User: I have a nanobody designed against a ribose-5-phosphate isomerase from a Clostridiales bacterium.

Target: MIILAYDHGAYKMFQKIKKYLSAQGIEYKEFASKEYDALDNFSSFAKSANTEVLKGNIGIYGCRSGLGMSMASNRKKGIRGALCINPRFAQMSRKHNDANVCILPCDYICFCRAKRIINKFLKTEFLGGKYQKRVDELDDIN

Starting design: QVQLQESGGGLVQPGGSLRLSCAASGTDSWSIIVGWYRQAPGKERELVASIGFFDFKSYAESVEGRFTISRDNVKNTLYLQMNSLKPEDTAMYYCRDGIRSSWGQGTQVTVSS

The predicted pose of the binder on its target:
Amino acid sequence: MIILAYDHGAYKMFQKIKKYLSAQGIEYKEFASKEYDALDNFSSFAKSANTEVLKGNIGIYGCRSGLGMSMASNRKKGIRGALCINPRFAQMSRKHNDANVCILPCDYICFCRAKRIINKFLKTEFLGGKYQKRVDELDDIN
Amino acid sequence: QVQLQESGGGLVQPGGSLRLSCAASGTDSWSIIVGWYRQAPGKERELVASIGFFDFKSYAESVEGRFTISRDNVKNTLYLQMNSLKPEDTAMYYCRDGIRSSWGQGTQVTVSS
């Protein structure tokens, strides 16, 4: 299933994303505020969503720039969150880094691009080989 | 904590078949991204086959048409059916949970006359 985490800055985008996922028959679980809140709420959403991703799911997170959500999500060991500004970033995050969370900069992309990013992220496979060793080392940092 | 256990390896003649299994414990279900990797002596571990989102299956070029990856979500088991085996398929085979980056201990496949 897909795990969604977003703040009020991404609310409108993620309503469209949820409709898209439902139309594709894709199950999702969301962690989001219903109202605009201070930045501390988005950290709580990332924390809860990370726990669900690590149960064997894929994450799609968002905020205005994606930077805060990227920083928060990557604090958890085992999370490989990638800020994706376009479909090529999504592709490379999967191919080279085995990303398990796609992070969307909702102020900088339209829904049509967000949809292309999501599709590319979900359809691209990790390459393995030399990239496997680099990915394995991520969880050894600190 | 997820634990992965491979089985089904062994010695087989060229042209033969084996079916590898990987059982997952410590979880109710497999991760949405799962795969089989192999490591031959003196080489890096390489991706052999994977199941991604939408159950999209991907195979290394060297095994396409000969190997089939599948999973049984009821038994919580990942499979690799290996047909038309060649000496170059000789390796330690590992299953991987691609979300958690968890590995099994491996099962040896040896293809020789």
């Amino acid at each position: 299933m897909i795990i969604l985490a977003y703040d009020h800055g991404a609310y409108k985008m993620f309503q469209k994303i949820k409709k898209y996922l439902s139309a594709q028959g894709i199950e999702y679980k969301e962690f989001a505020s219903k109202e605009y809140d201070a930045l501390d709420n988005f950290s709580s959403f990332a924390k809860s969503a990370n726990t669900e991703v690590l149960k064997g799911n894929i994450g799609i997170y968002g905020c205005r720039s994606g930077l805060g959500m990227s920083m928060a999500s990557n604090r958890k060991k085992g999370i490989r969150g990638a800020l994706c500004i376009n479909p090529r970033f999504a592709q490379m995050s999967r191919k080279h880094n085995d990303a398990n969370v796609c992070i969307l900069p909702c102020d900088y992309i339209c829904f049509c691009r967000a949809k292309r990013i999501i599709n590319k992220f979900l359809k691209t496979e990790f390459l393995g080989g030399k990239y496997q060793k680099r990915v394995d080392e991520l969880d050894d940092i600190n | 904590q997820v634990q992965l256990q491979e089985s089904g390896g062994g010695l087989v003649q060229p042209g033969g078949s084996l079916r590898l299994s990987c059982a997952a414990s410590g979880t109710d279900s497999w991760s949405i991204i799962v795969g089989w990797y192999r490591q031959a002596p003196g080489k890096e571990r390489e991706l052999v086959a994977s199941i991604g989102f939408f159950d999209f299956k991907s195979y290394a070029e060297s095994v396409e048409g000969r190997f089939t990856i599948s999973r049984d979500n009821v038994k919580n088991t990942l499979y690799l059916q290996m047909n038309s085996l060649k000496p170059e398929d000789t390796a330690m085979y590992y299953c991987r949970d691609g979300i958690r980056s968890s590995w099994g201990q491996g099962t040896q496949v040896t293809v020789s006359s």

How does it sit?

Reply: All structures and binding changes here are a model's predictions, not experimental observations. Numbering runs sequentially along each chain, with no antibody scheme.

In CDR1, Ser31, Ile32 and Ile33 lie along the target's Gly56 to Ile58. In CDR2, Phe53 and Phe54 cover the target's hydrophobic Ile26 and Leu122, and Ser50 hydrogen-bonds to its Glu125. In CDR3, Arg96 forms a salt bridge with target Asp98, while Ile99 and Arg100 meet the target's 53–57 stretch.

User: What does I99L do?

Reply: Ile99 rests against target Val53, Gly56 and Asn57, with a backbone hydrogen bond to target Asn100. The substitution brings a large predicted gain and becomes the current lead. Leu99 contacts the target's Ile58 and Asn100, and the pose shifts: binder Ile32 leaves target Gly56 and Ile58 for Ile2, Ile26 and Leu122. Moving the side chain's branch point probably lets the nanobody settle onto more hydrophobic surface.

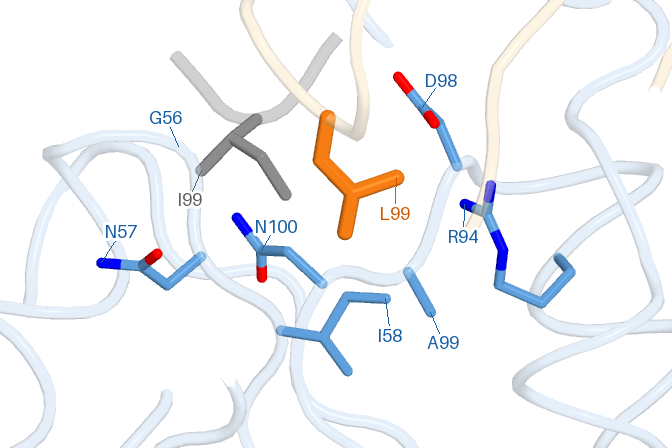
I99L near target Asn57, Ile58 and Asn100, with the old side chain gray, the new one orange and target residues blue. Each close-up shows one of several predicted models, with close polar atoms joined by dashes; only those that persist from model to model count as bonds in the text.

User: And F56Y+L99V?

Reply: Phe56, in CDR2, leans on target Lys123, and Leu99 on target Ile58 and Asn100. The pair underperforms badly in silico. No reliable pose emerges, so the added hydroxyl cannot be separated from the shorter side chain at 99.

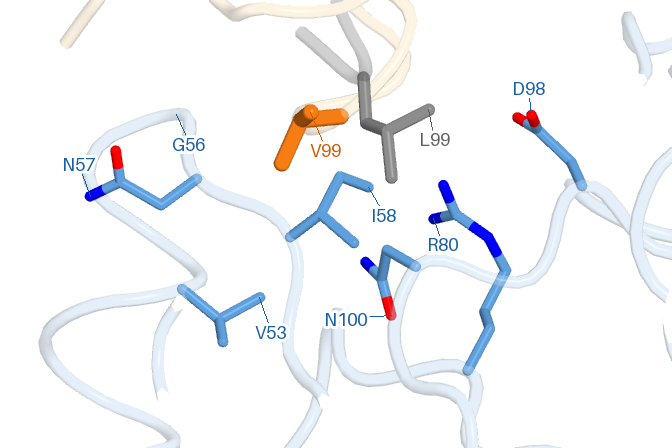
L99V with target Asn57, Ile58 and Asn100.

User: What about R100K+S101R, in CDR3?

Reply: Arg100 hydrogen-bonds to the backbone of target Lys55, while Ser101 has no consistent partner. The modelled interface deteriorates sharply. Lys100 loses that bond. Arg101 forms salt bridges with target Asp98 and Asp136 but sits near the positive Arg80, and binder Ile32 leaves its hydrophobic patch. The new charge pairs apparently cannot offset those costs.

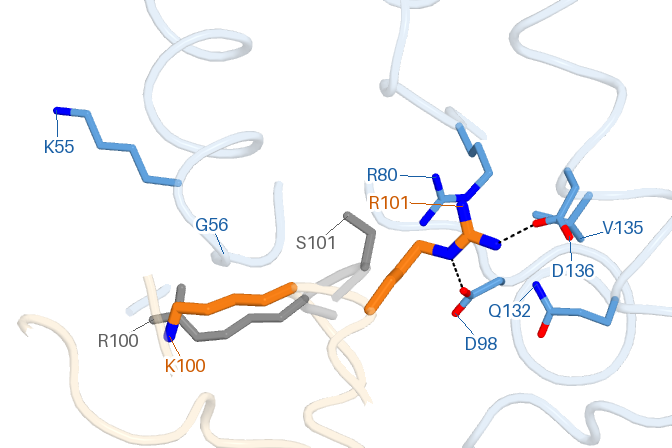
R100K+S101R with target Lys55, Arg80, Asp98 and Asp136.

User: How does S31D+G35Q fare?

Reply: Ser31 only grazes target Gly56, and Gly35 is just within reach of target Glu125. The predicted loss is large, and the model cannot place the binder with confidence. Glutamine may need room that glycine leaves free, though the new negative charge could also be responsible.

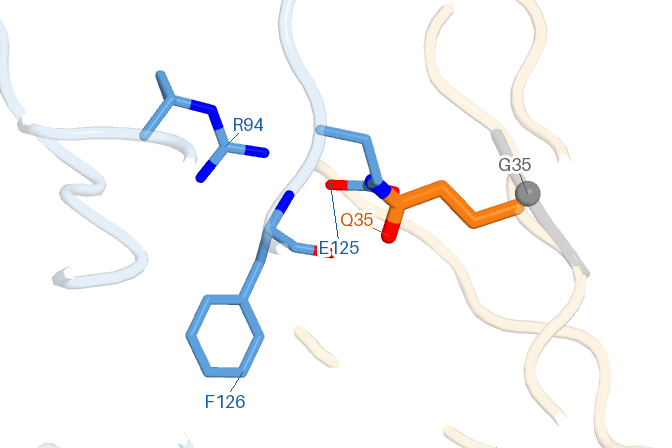
G35Q, laid onto the earlier design's pose, with target Arg94, Glu125 and Phe126.

User: What happens with S101R alone?

Reply: Ser101 makes no lasting contact in the current lead, and this variant underperforms it by a wide margin in silico. The pose becomes uncertain, leaving no contacts to explain why. On this background, the arginine is enough to cause the loss.

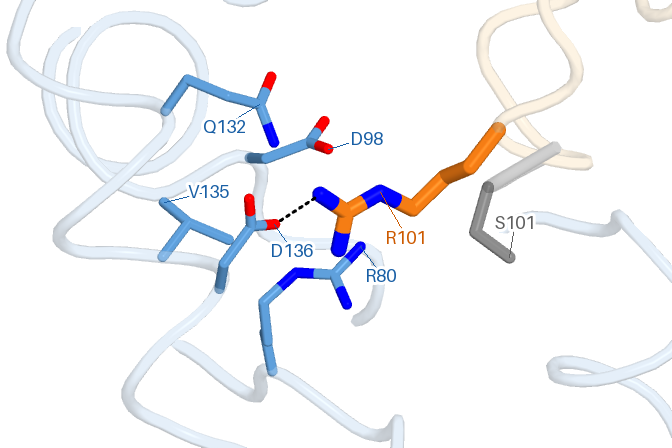
S101R with target Arg80, Asp98 and Asp136.

User: And S31L+R100S?

Reply: Ser31 brushes target Gly56, and Arg100 bonds to the target's Lys55 backbone. The result is a large predicted loss. Leu31 finds no stable partner, Ser100 merely rests against target Gly56, and binder Ile32 loses target Ile2 and Leu122. Both replacements of Arg100 give up its hydrogen bond, which suggests it matters, although neither is tested alone.

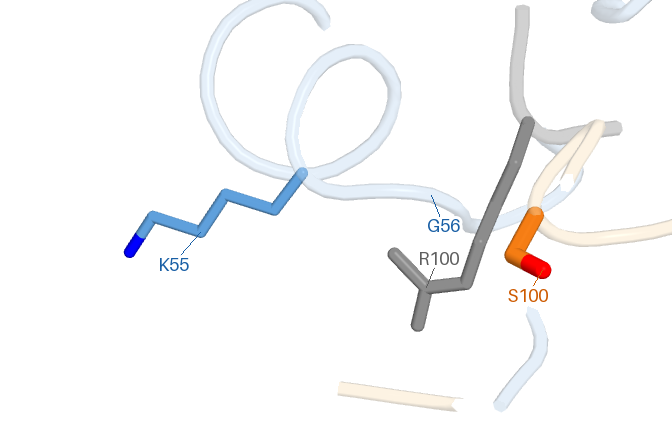
R100S with target Lys55 and Gly56.

User: What does F56D+R96N do?

Reply: Phe56 lies against target Lys123. Arg96 bridges the target's Asp98 and Glu125, despite having its Arg80 and Arg94 nearby. The modelled interface deteriorates severely, and no dependable pose remains. Neutral asparagine cannot keep those salt bridges, and aspartate lacks a ring to lay along the lysine; either could account for it.

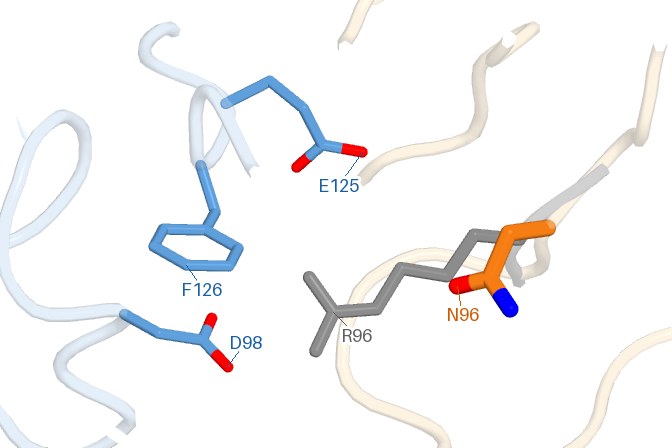
R96N with target Asp98, Glu125 and Phe126.

User: How about G98D+L99H?

Reply: Binder Gly98 hardly reaches target Glu125, and Leu99 contacts target Ile58 and Asn100. This trial gives a steep predicted loss, with the binder's placement unresolved. An aspartate might be repelled by Glu125 or constrain the loop, and histidine is a more polar partner for Ile58.

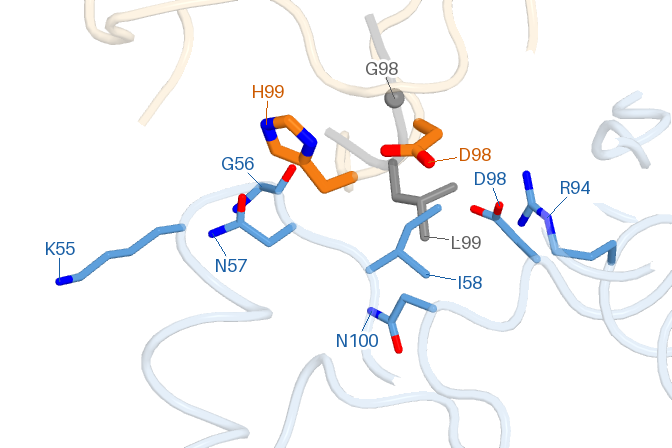
G98D+L99H with target Ile58, Arg94, Asp98 and Asn100.

User: And G52Y+F53L, in CDR2?

Reply: Gly52 skims target Leu122 and Lys123. Phe53 nestles among the target's Tyr20, Gln24, Ile26, Asn119 and Leu122, and shares a backbone hydrogen bond with Leu122. In silico, the variant underperforms heavily. It has no trustworthy pose, but tyrosine plausibly crowds the target helix, while leucine would fill less of the ring's site.

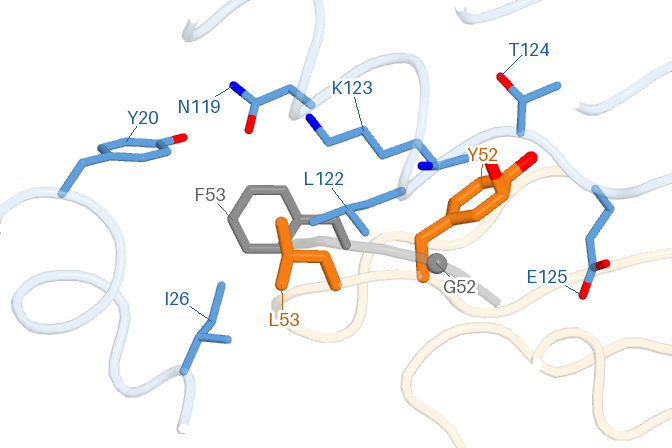
G52Y+F53L with target Tyr20, Ile26, Leu122 and Lys123.

User: What about F54L+L99V?

Reply: Phe54 touches target Gln24, and Leu99 sits against target Ile58 and Asn100. There is a predicted gain, making this the current lead. Leu54 makes only glancing contact, and Val99 meets target Asn57 and Ile58. Binder Phe53 adds target Lys123, while Arg96 gains target Phe126 and moves clear of Arg80, though Ile32 loses target Ile2.

Smaller side chains may let both loops seat better, but neither substitution earns separate credit. Since valine is tolerated here, the earlier F56Y+L99V loss may owe more to the tyrosine.

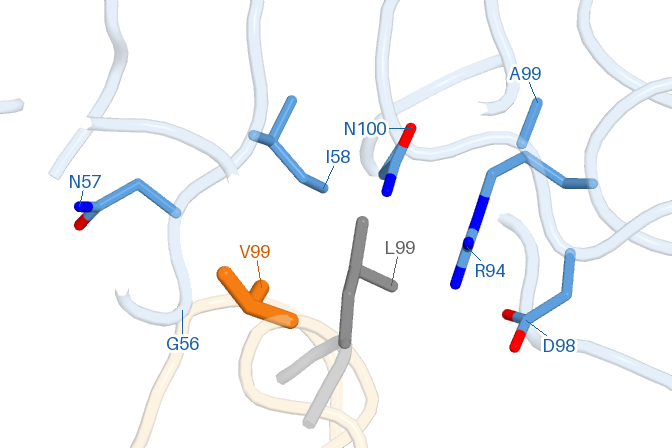
L99V with target Asn57, Ile58 and Asn100.

User: How does I33K+F53M turn out?

Reply: Ile33 lies against target Leu122 and Glu125, and Phe53 spans the target's Gln24, Ile26, Leu122 and their neighbours. The modelled interface deteriorates greatly, with no settled pose. Lysine might pair with Glu125, but it would also put charge beside a hydrophobic leucine, and flexible methionine may replace a flat ring poorly.

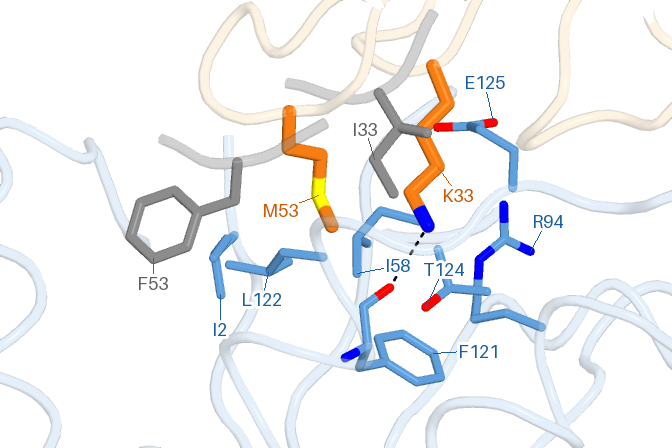
I33K+F53M with target Phe121, Leu122 and Glu125.

User: And V34M+S101R?

Reply: Val34 has marginal contact with target Glu125, as Ser101 now does with target Arg80 and Asp98. The combination outperforms the current lead in silico and takes its place. Met34 remains peripheral, and binder Ile32 loses target Leu122. Arg101 hydrogen-bonds to the backbone of target Val53 and Asn57 and lies against target Asn100, though still near Arg80.

Those bonds may explain the gain. Yet S101R accompanies two earlier losses, so its effect seems to depend on context, perhaps room left by Val99 or support from Met34.

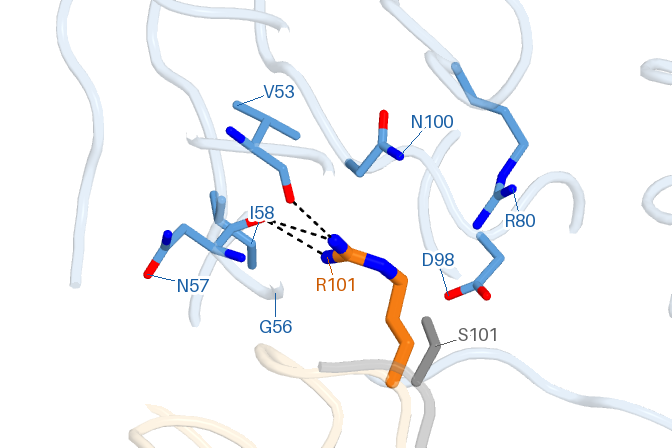
S101R with target Val53, Asn57, Arg80 and Asn100.

User: What does R96P do?

Reply: Arg96 holds salt bridges to target Asp98 and Glu125. Replacing it produces a large predicted loss. Pro96 has no persistent contact, and Arg101 loses both backbone hydrogen bonds, even though binder Ile32 regains target Ile2 and Leu122. The charge pairs probably anchor CDR3, and proline may also distort the loop.

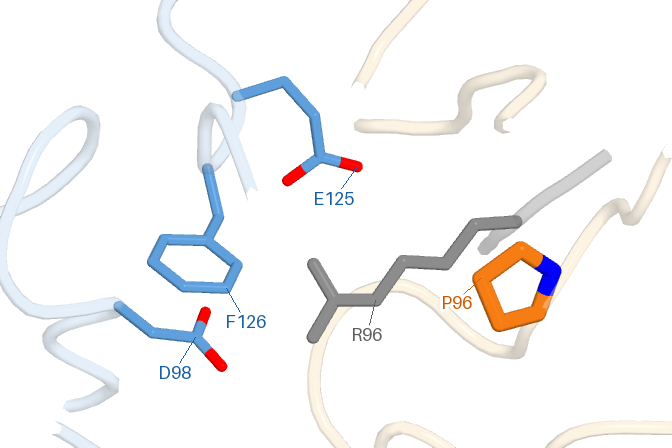
R96P with target Asp98, Glu125 and Phe126.

User: What about M34V+G98S?

Reply: Met34 lightly touches target Glu125, and Gly98 skirts the target's Ile58, Arg94 and Glu125. The modelled interface deteriorates substantially. Val34 stays marginal and Ser98 gains a hydrogen bond to Glu125, but binder Arg101 loses its bond to target Val53, and Ile32 trades target Ile26 for Ile2 and Leu122. The loop may need glycine's flexibility, or Met34 may support it indirectly.

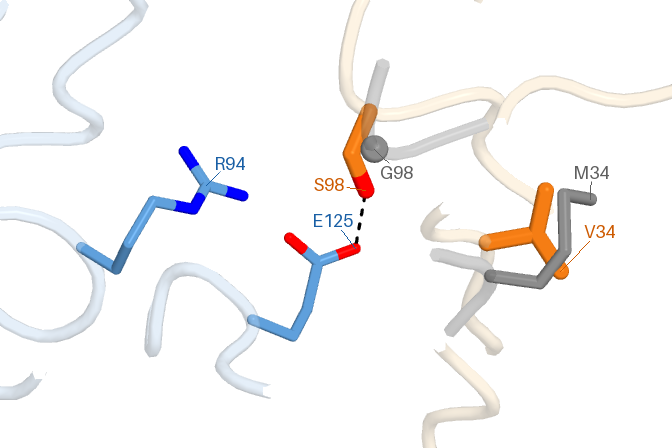
M34V+G98S with target Arg94 and Glu125.

User: And S50G?

Reply: Ser50 sits against target Glu125. This single substitution underperforms markedly in silico. Gly50 keeps no regular contact, so the small polar side chain probably helps cradle the glutamate, and glycine may also loosen the binder's backbone.

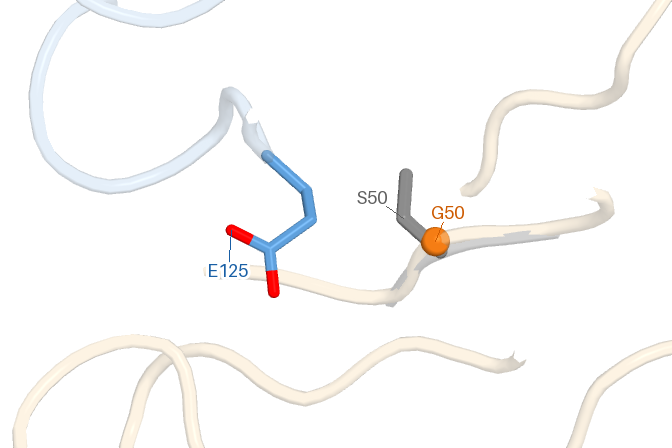
S50G with target Glu125.

User: How does I32W+V99L fare?

Reply: Ile32 contacts target Ile26, and Val99 contacts target Asn57 and Ile58. The predicted loss is large, and the pose is uncertain. Leucine works at 99 in an earlier lead, so the bulky tryptophan is a likelier cause, although leucine could now crowd Arg101.

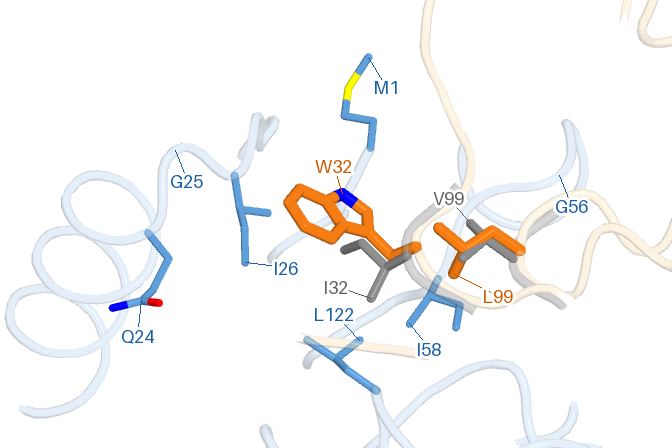
I32W+V99L with target Ile26, Ile58 and Leu122.

User: Which design comes out best overall?

Reply: The one carrying V34M+F54L+I99V+S101R. It far outperforms the start in silico, and its interface is modelled with confidence.

Final design: QVQLQESGGGLVQPGGSLRLSCAASGTDSWSIIMGWYRQAPGKERELVASIGFLDFKSYAESVEGRFTISRDNVKNTLYLQMNSLKPEDTAMYYCRDGVRRSWGQGTQVTVSS

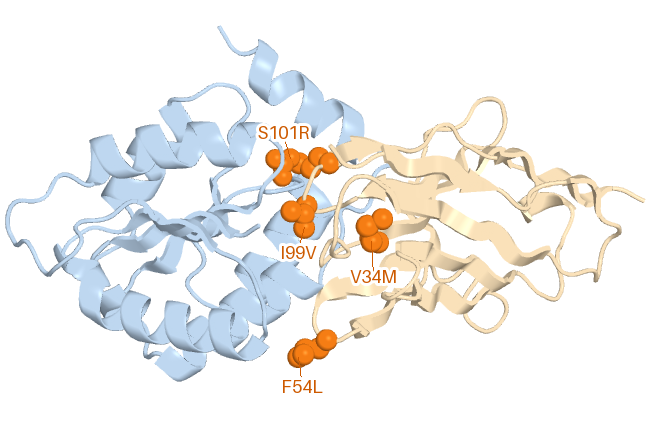
The final complex, with the target pale blue, the binder pale orange and side chains that differ from the start as orange spheres.

User: So what does this target want from a binder?

Reply: The predictions favor hydrophobic cover for the target's Ile26 and Leu122, supplied by the binder's Ile32, Ile33 and Phe53, with Phe56 along target Lys123. They favor a modest aliphatic side chain at binder position 99, against target Ile58.

Target Glu125 is the polar hub. Binder Arg96 bridges it and target Asp98, and Ser50 rests against it; removing either alone brings a large predicted loss. The framework's Tyr37 also hydrogen-bonds to Glu125, while Glu44, Arg45 and Leu47 bond to the backbone of the target loop beyond it. Arginine at 101 is favored only in the setting with Met34, Leu54 and Val99, where it reaches the backbone of target Val53 and Asn57.

On weaker evidence from paired substitutions, the predictions argue against replacing the binder's Phe53, Phe56 or Arg100, enlarging its glycines at 35, 52 and 98, or adding bulk at 32 or charge at 33. They also caution against chasing an extra salt bridge or hydrogen bond that displaces existing contacts.